Reading the interface of a minibinder for small nuclear ribonucleoprotein associated homolog 13

The binder covers a mostly helical surface of its target, small nuclear ribonucleoprotein associated homolog 13. On this surface, leucines, an isoleucine and a histidine lie among acidic and other polar side chains. The binder has 67 residues, folded into two helices joined by a loop. All structures and binding outcomes here are computer predictions, with nothing measured in a laboratory.

Target sequence: MADDGVNPKAFPLADTNLSQKLMDLVQQAMNYKQLKKGANEATKTLNRGISEIIVMAADAEPLEILLHLPLLCEDKNVPYVFVRSKAALGRACGVTRPVIAASITQNEGSQLKSQIQKIKEDVEKLLI

Starting binder sequence: LSEESKREIRILERIKDEIIKRIMEKLDELSQVELGSPVSERLAREILELVPLFRATLAAQKRIEAQ

Computed backbone of the complex, before any changes:
């Protein structure tokens, strides 16, 4: 039996391979200080136009506190994606608490630029 | 785009900004209260109620821009 316990509003949902790539990128973005954690901080980066990718957790309780983010991302033309686990996202962010939303931010001189661009392309394919 | 359509888009942009400002204020309040408390449940419900307004505003703007 397929495990479909994921809220259908958590669209698009990353598969296992993309989820691992996202967690690696989040961890690297944290190390390079290109990461903002939290729904409010993610919203701020979108308003400021500095966000490259928004990552959300499908098991946020309640999920509804994140649902403005997909719409704002569409308005700002920023790729967004859900992963299954807020605990896993928290660990990638370098904290012991769950994280339900994170923003990977722009830096033109960053060593992460090409990896960010590749993952943006992977996420954009899901948003078609 | 006509001058009427441009004016309409400017109004919709202001409405979108106000909705996002209200959501951010409620998220900030939510971060200061215990999850699962009655206050947190009220705040989450208030955020949820603002999402359809934002969606409708965005859709209206996109419809004008597509003309």
């Amino acid at each position: 039996m397929a495990d479909d316990g994921v809220n259908p509003k958590a669209f698009p949902l990353a598969d296992t391979n993309l989820s691992q790539k996202l967690m690696d990128l989040v961890q690297q973005a944290m190390n390079y200080k290109q990461l903002k954690k939290g729904a409010n901080e993610a919203t701020k980066t979108l308003n400021r136009g500095i966000s490259e990718i928004i990552v959300m957790a499908a098991d946020a309780e309640p999920l509804e506190i994140l649902l403005h983010l997909p719409l704002l991302c569409e308005d700002k033309n920023v790729p967004y994606v859900f992963v299954r686990s807020k605990a896993a996202l928290g660990r990638a962010c370098g904290v012991t608490r769950p994280v339900i939303a994170a923003s990977i931010t722009q830096n033109e001189g960053s060593q992460l630029k090409s990896q960010i661009q590749k993952i943006k392309e992977d996420v954009e394919k899901l948003l078609i | 785009l006509s001058e009427e359509s441009k004016r309409e888009i400017r109004i919709l942009e202001r409405i979108k900004d106000e909705i996002i400002k209200r959501i951010m204020e409620k998220l900030d309040e939510l971060s200061q209260v215990e999850l699962g408390s009655p206050v947190s449940e009220r705040l989450a419900r208030e955020i949820l109620e603002l999402v359809p307004l934002f969606r409708a505003t965005l859709a209206a703007q996109k419809r004008i821009e597509a003309q």

Each mutant carries a swap in the binder and is compared with the working design, meaning the best design so far, which is initially the starting sequence.

What does K16A do in the binder's first helix?

Result: Predicted affinity is about the same. Binder Lys16 forms a salt bridge with target Asp75, whereas alanine makes no lasting contact. Elsewhere, binder Met24 gains packing against target Asn40. The salt bridge appears dispensable, perhaps because water competes well for both charges. The working design keeps Lys16.

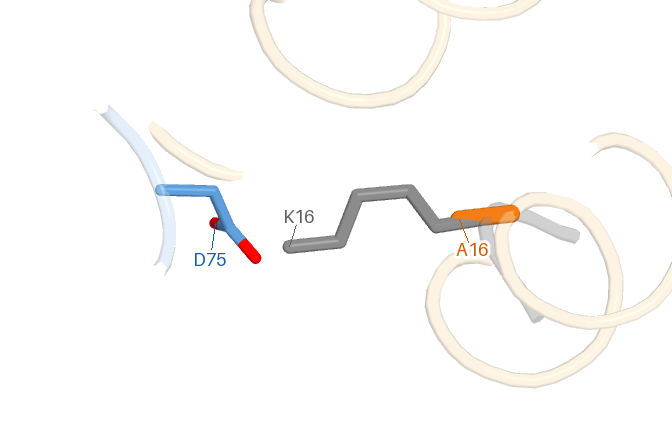
The K16A swap beside target Asp75, with the old side chain in gray, the new one in orange and the target's residues in blue. Only one of the repeated predictions is pictured each time, with dashes for its possible hydrogen bonds; the text counts only contacts that most of the models share.

How does D28G, farther along the first helix, affect binding?

Result: The swap is expected to make little difference. Binder Asp28 only grazes target Asn40, and glycine does likewise, so the acidic side chain seems to contribute little here. The swap is not carried forward.

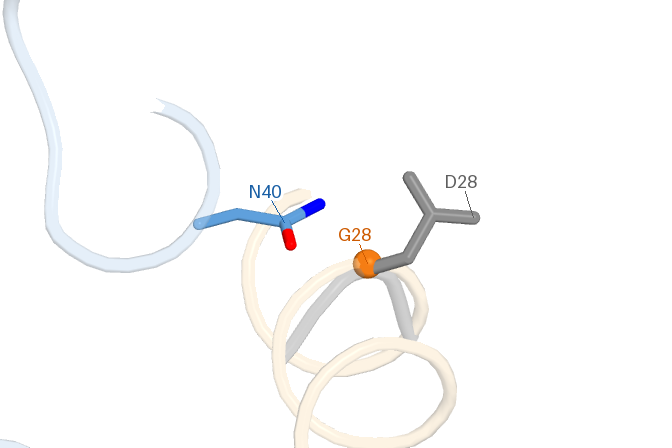
The D28G swap, shown with target Asn40.

What happens with V51D in the second helix?

Result: Predicted affinity is much lower. Binder Val51 rests against target Leu67 and His68, while aspartate makes only glancing contact with these residues and with target Leu71. A carboxylate is costly to remove from water, and this largely nonpolar patch probably offers little in return. Val51 stays.

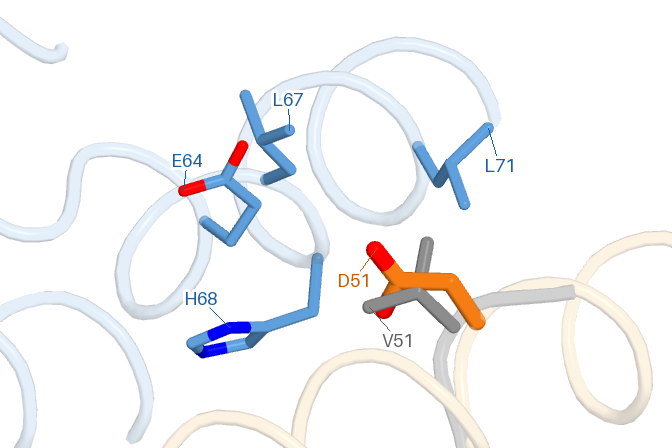
The V51D swap among target Glu64, Leu67, His68 and Leu71.

How does V51L fare at the same position?

Result: Predicted affinity is essentially unchanged. Leucine preserves valine's packing with target Leu67 and His68 and also reaches target Leu71. Elsewhere, binder Lys16 and Phe54 gain packing with target Asp75, as does binder Met24 with target Asn40, but binder Ile47 loses its hold on target Ile65. A somewhat larger branched hydrocarbon seems to fit without a net benefit, and the working design retains valine.

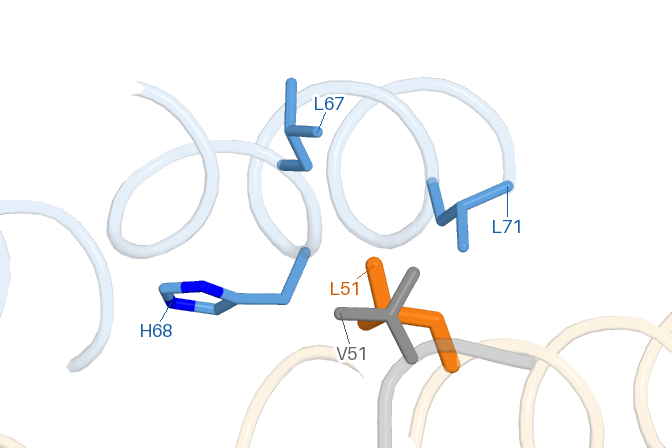
The V51L swap with target Leu67, His68 and Leu71.

What is the effect of F54A in the second helix?

Result: This swap is expected to reduce affinity sharply. The ring of binder Phe54 lies against target Leu71 and Leu72. With alanine, the binder cannot be placed reliably on the target, so there are no new contacts to interpret. A methyl group presumably cannot replace the broad nonpolar surface of the ring. Phe54 is kept.

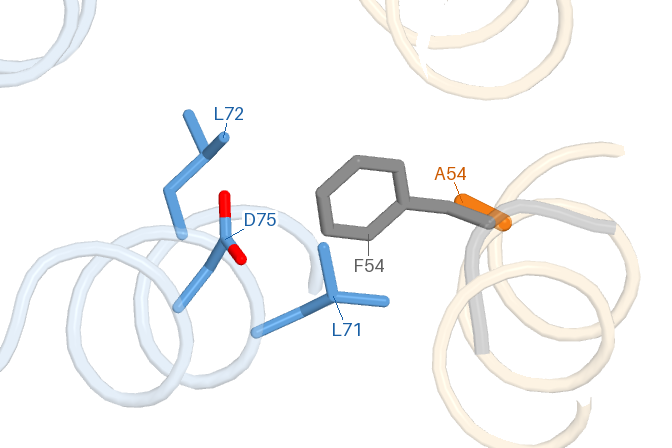
The F54A swap near target Leu71, Leu72 and Asp75.

What does K62H do near the end of the second helix?

Result: It is expected neither to help nor to hurt appreciably. Binder Lys62 has no persistent contact with the target, and histidine gains none, which suggests that the position lies outside the interface. The working design is unchanged.

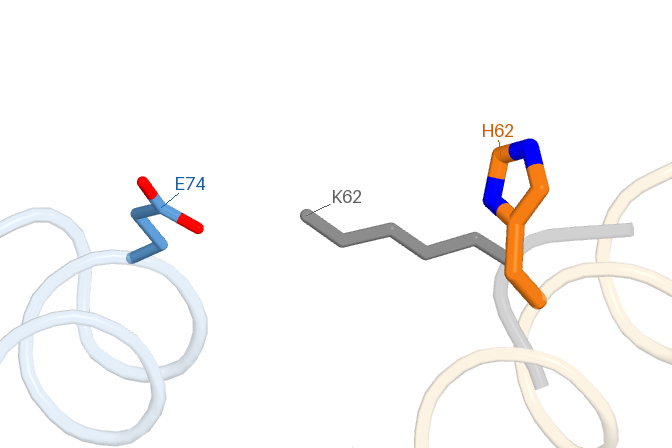
The K62H swap, shown with target Glu74.

How does the binder respond to I20S in the first helix?

Result: The mutant has far lower predicted affinity. Binder Ile20 lightly brushes target Thr43, Asn47, His68 and Leu72, while serine forms a hydrogen bond to target Asn47. Isoleucine may fill space between the proteins that the small, polar serine leaves open. A new hydrogen bond need not repay such a loss, because both partners could otherwise bond to water. Ile20 remains.

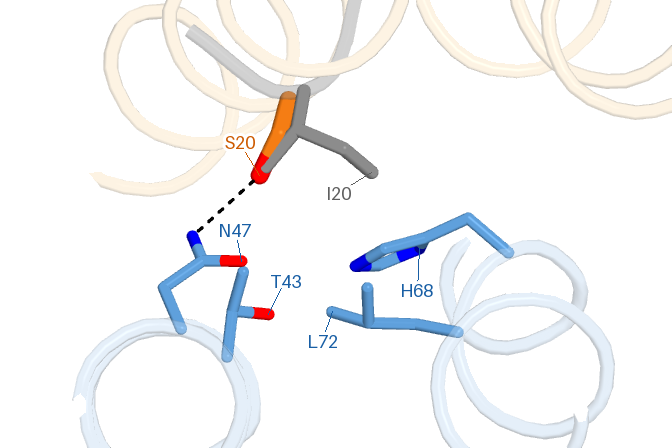
The I20S swap among target Thr43, Asn47, His68 and Leu72.

What follows from E13K, a charge reversal in the first helix?

Result: Predicted affinity hardly moves. Neither glutamate nor lysine at binder position 13 keeps a contact with the target. Although the target surface carries acidic residues, a positive charge here is probably too distant to matter. The swap is set aside.

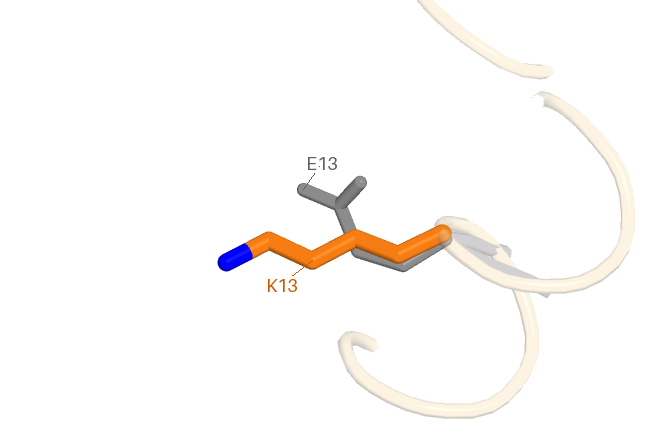
The E13K swap, with no target residue close enough to be drawn.

Back in the second helix, what does V51M do?

Result: It is expected to hurt a great deal. Where binder Val51 meets target Leu67 and His68, methionine meets target His68 and Leu71. Since leucine is tolerated and both methionine and aspartate fare poorly, nonpolar character alone seems insufficient. The site may prefer a compact, branched hydrocarbon to a long, flexible one. Valine stays in place.

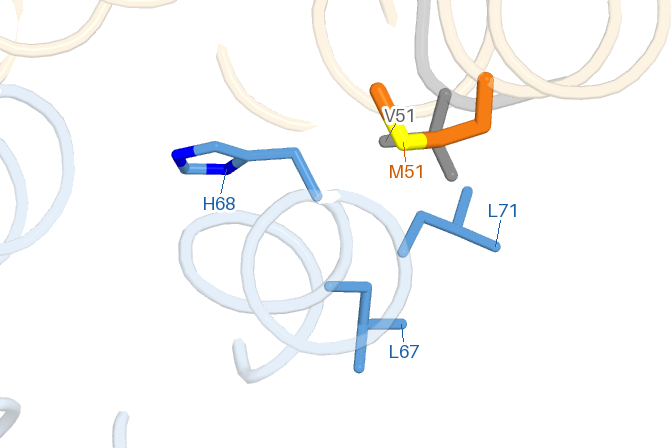
The V51M swap with target Leu67, His68 and Leu71.

How does K16R in the first helix compare with the working design?

Result: Predicted affinity is much lower. The salt bridge from binder Lys16 to target Asp75 gives way to a faint contact, even though arginine is also positive. Losing the bridge is not a sufficient explanation, because alanine loses it at no evident cost. The bulkier end of arginine may be hard to accommodate, but the contacts do not establish this. Lysine is retained.

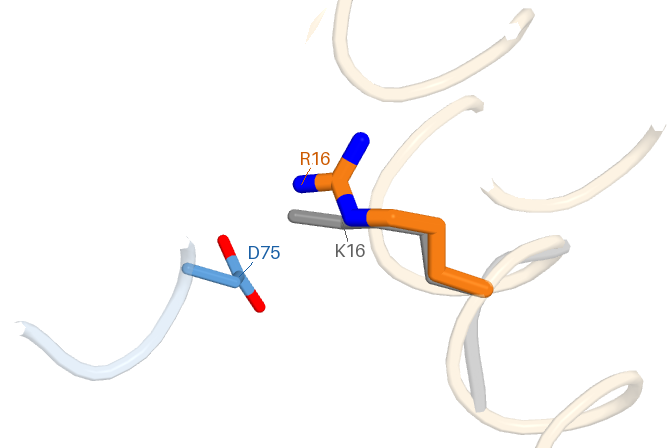
The K16R swap beside target Asp75.

What happens with I47N in the second helix?

Result: The swap is expected to reduce affinity. Binder Ile47 sits against target Ile65, which asparagine scarcely reaches, while binder Lys16 gains packing with target Asp75. The V51L mutant also loses the Ile65 packing without a penalty, so the likelier cost is placing a polar amide in a partly nonpolar setting. The working design keeps Ile47.

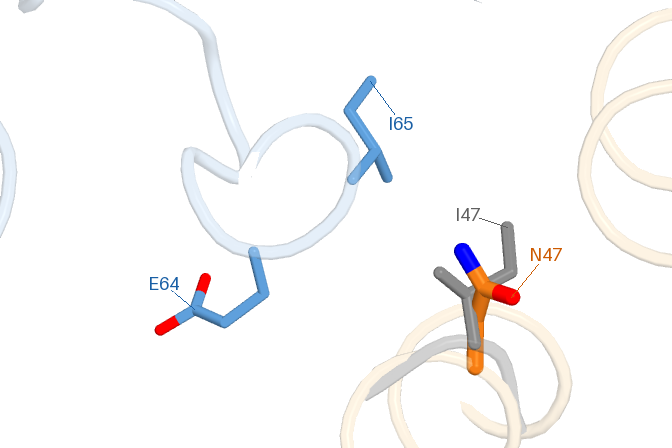
The I47N swap near target Glu64 and Ile65.

What does F54E do in the second helix?

Result: Predicted affinity is far lower. Glutamate replaces the ring that covers target Leu71 and Leu72, and no dependable bound arrangement emerges. Together with the alanine mutant, this suggests that binder position 54 needs a large nonpolar side chain. Repulsion from nearby target Asp75 could add to glutamate's cost. Phe54 stays.

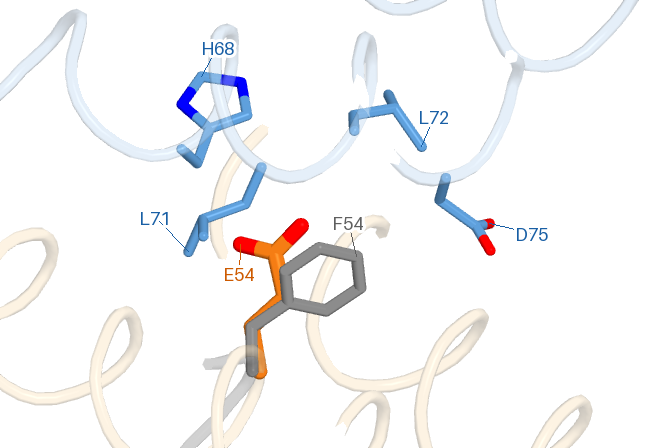
The F54E swap among target His68, Leu71, Leu72 and Asp75.

How does M24W in the first helix turn out?

Result: Affinity is expected to stay about level. Binder Met24 lies against target Thr43 and Lys44. Tryptophan keeps both contacts, adds packing with target Asn40 and forms a hydrogen bond to that residue's backbone. There is apparently room for a large ring, though the contacts do not explain why the additions bring no gain. Methionine is kept.

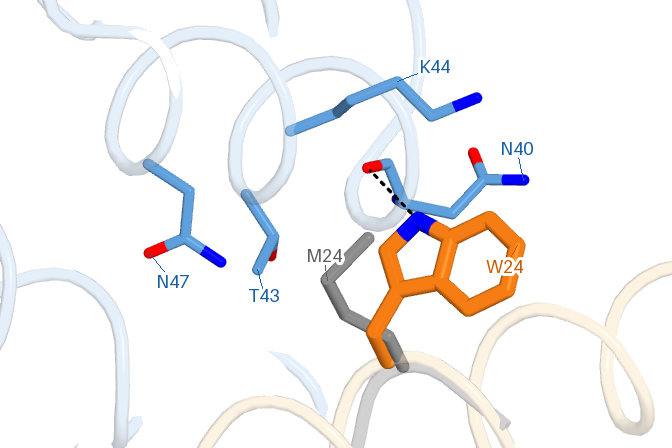
The M24W swap with target Asn40, Thr43, Lys44 and Asn47.

What is the effect of L35K in the loop between the helices?

Result: Predicted affinity is higher. Binder Leu35 only skims target Glu61, and lysine has no stable target contact, so direct contacts do not explain the gain. Lysine may suit an exposed loop better, or feel a longer-range attraction to the target's acidic residues. L35K joins the working design and is carried forward.

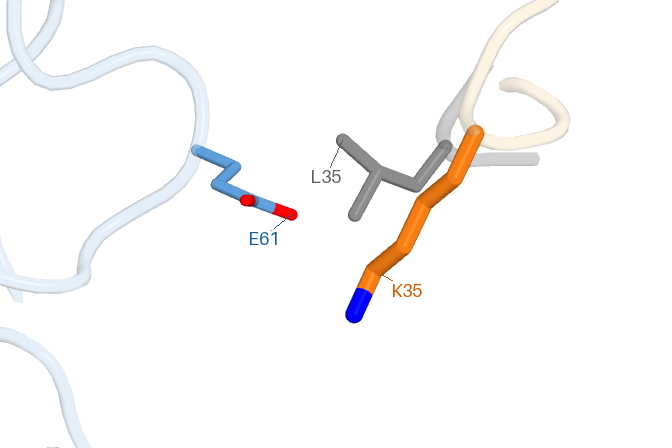
The L35K swap, shown with target Glu61.

With binder Lys35 in place, what does R55I do in the second helix?

Result: The swap is expected to reduce affinity greatly. Binder Arg55 leans on target Leu71, whereas the isoleucine mutant has no trustworthy placement on the target. Arginine's long stem can pack against a leucine while its charged tip stays in water or approaches an acidic group. Isoleucine lacks both that reach and that charge, which may account for the loss. Arg55 remains.

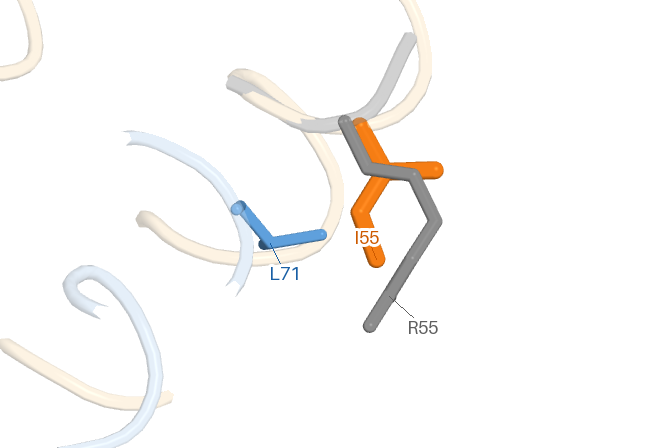
The R55I swap beside target Leu71.

How does K16A in the first helix fare now that the working design carries L35K?

Result: Predicted affinity is again about the same. Here binder Lys16 both packs against target Asp75 and forms a salt bridge with it, and alanine does neither. Meanwhile binder Ile20 gains packing with target His68, and binder Leu58 with target Leu71. These contacts may offset the loss, or the bridge may simply be worth little. The swap is not adopted.

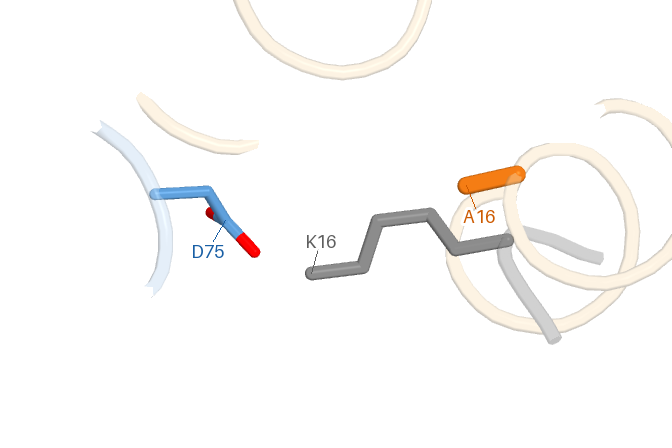
The K16A swap, shown with target Asp75.

What happens with L27T in the first helix?

Result: This swap is expected to enhance affinity. Binder Leu27 rests on target Ala39 and Asn40, but in the mutant the binder shifts and Thr27 meets target Ile65 and His68. Binder Ile20 gains packing with target His68 and Leu71, and binder Met24 trades target Lys44 for His68. Binder Asp28 loses a hydrogen bond to target Asn40, and binder Ile47 loses its packing with target Ile65. The smaller threonine may let the first helix settle around target His68, so the gain could belong to the rearrangement as a whole. L27T enters the working design.

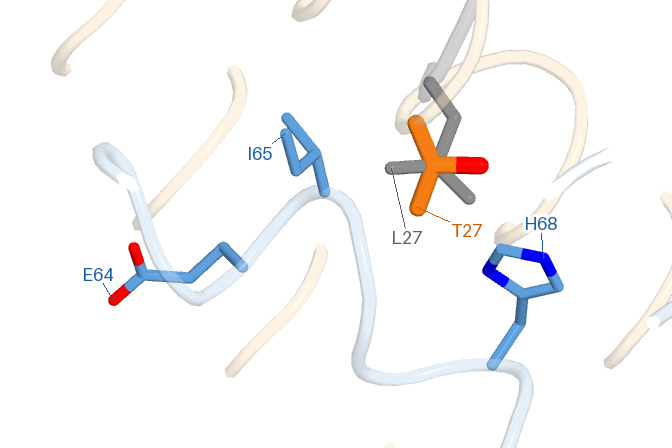
The L27T swap with target Glu64, Ile65 and His68, the old binder being superimposed on the new pose.

The best design overall combines L27T and L35K. Its predicted affinity is much higher than that of the starting binder, and its interface is modelled with confidence.

Final binder sequence: LSEESKREIRILERIKDEIIKRIMEKTDELSQVEKGSPVSERLAREILELVPLFRATLAAQKRIEAQ

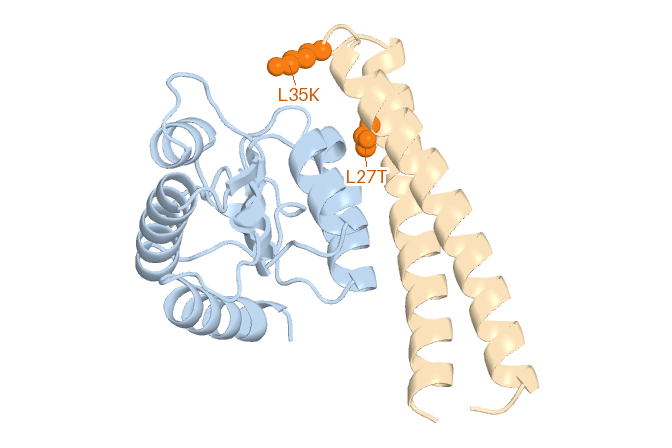
The whole final complex, with the target in pale blue, the binder in pale orange and the side chains that differ from the start as orange spheres.

For this target, the predictions favor a binder that lays well-fitted nonpolar side chains over target Ile65, His68, Leu71 and Leu72. On the binder's second helix, that means a large nonpolar group such as phenylalanine at position 54, valine or leucine at 51, and isoleucine in preference to a polar amide at 47. Arginine is favored at binder position 55, where in the final complex it lies along target Leu71 and forms a salt bridge with target Glu74.

On the binder's first helix, the predictions favor nonpolar bulk at position 20 and threonine over leucine at 27, while either methionine or tryptophan serves at 24 in the starting design. In the loop, lysine is preferred to leucine at 35. Binder Ile23, Leu30, Ala44, Leu48 and Leu58 also line the final interface, but no mutant tests them. The swaps tried at binder positions 13, 28 and 62 matter little, and the salt bridge from position 16 appears optional.

The changes predicted to be worth avoiding in the binder are serine at 20, asparagine at 47, an acidic group at 51 or 54, alanine at 54 and isoleucine at 55. Methionine at 51 and arginine at 16 are also strongly disfavored, although each preserves the general character of the residue it replaces. In these predictions, the target appears to care about a side chain's shape as well as its polarity and charge.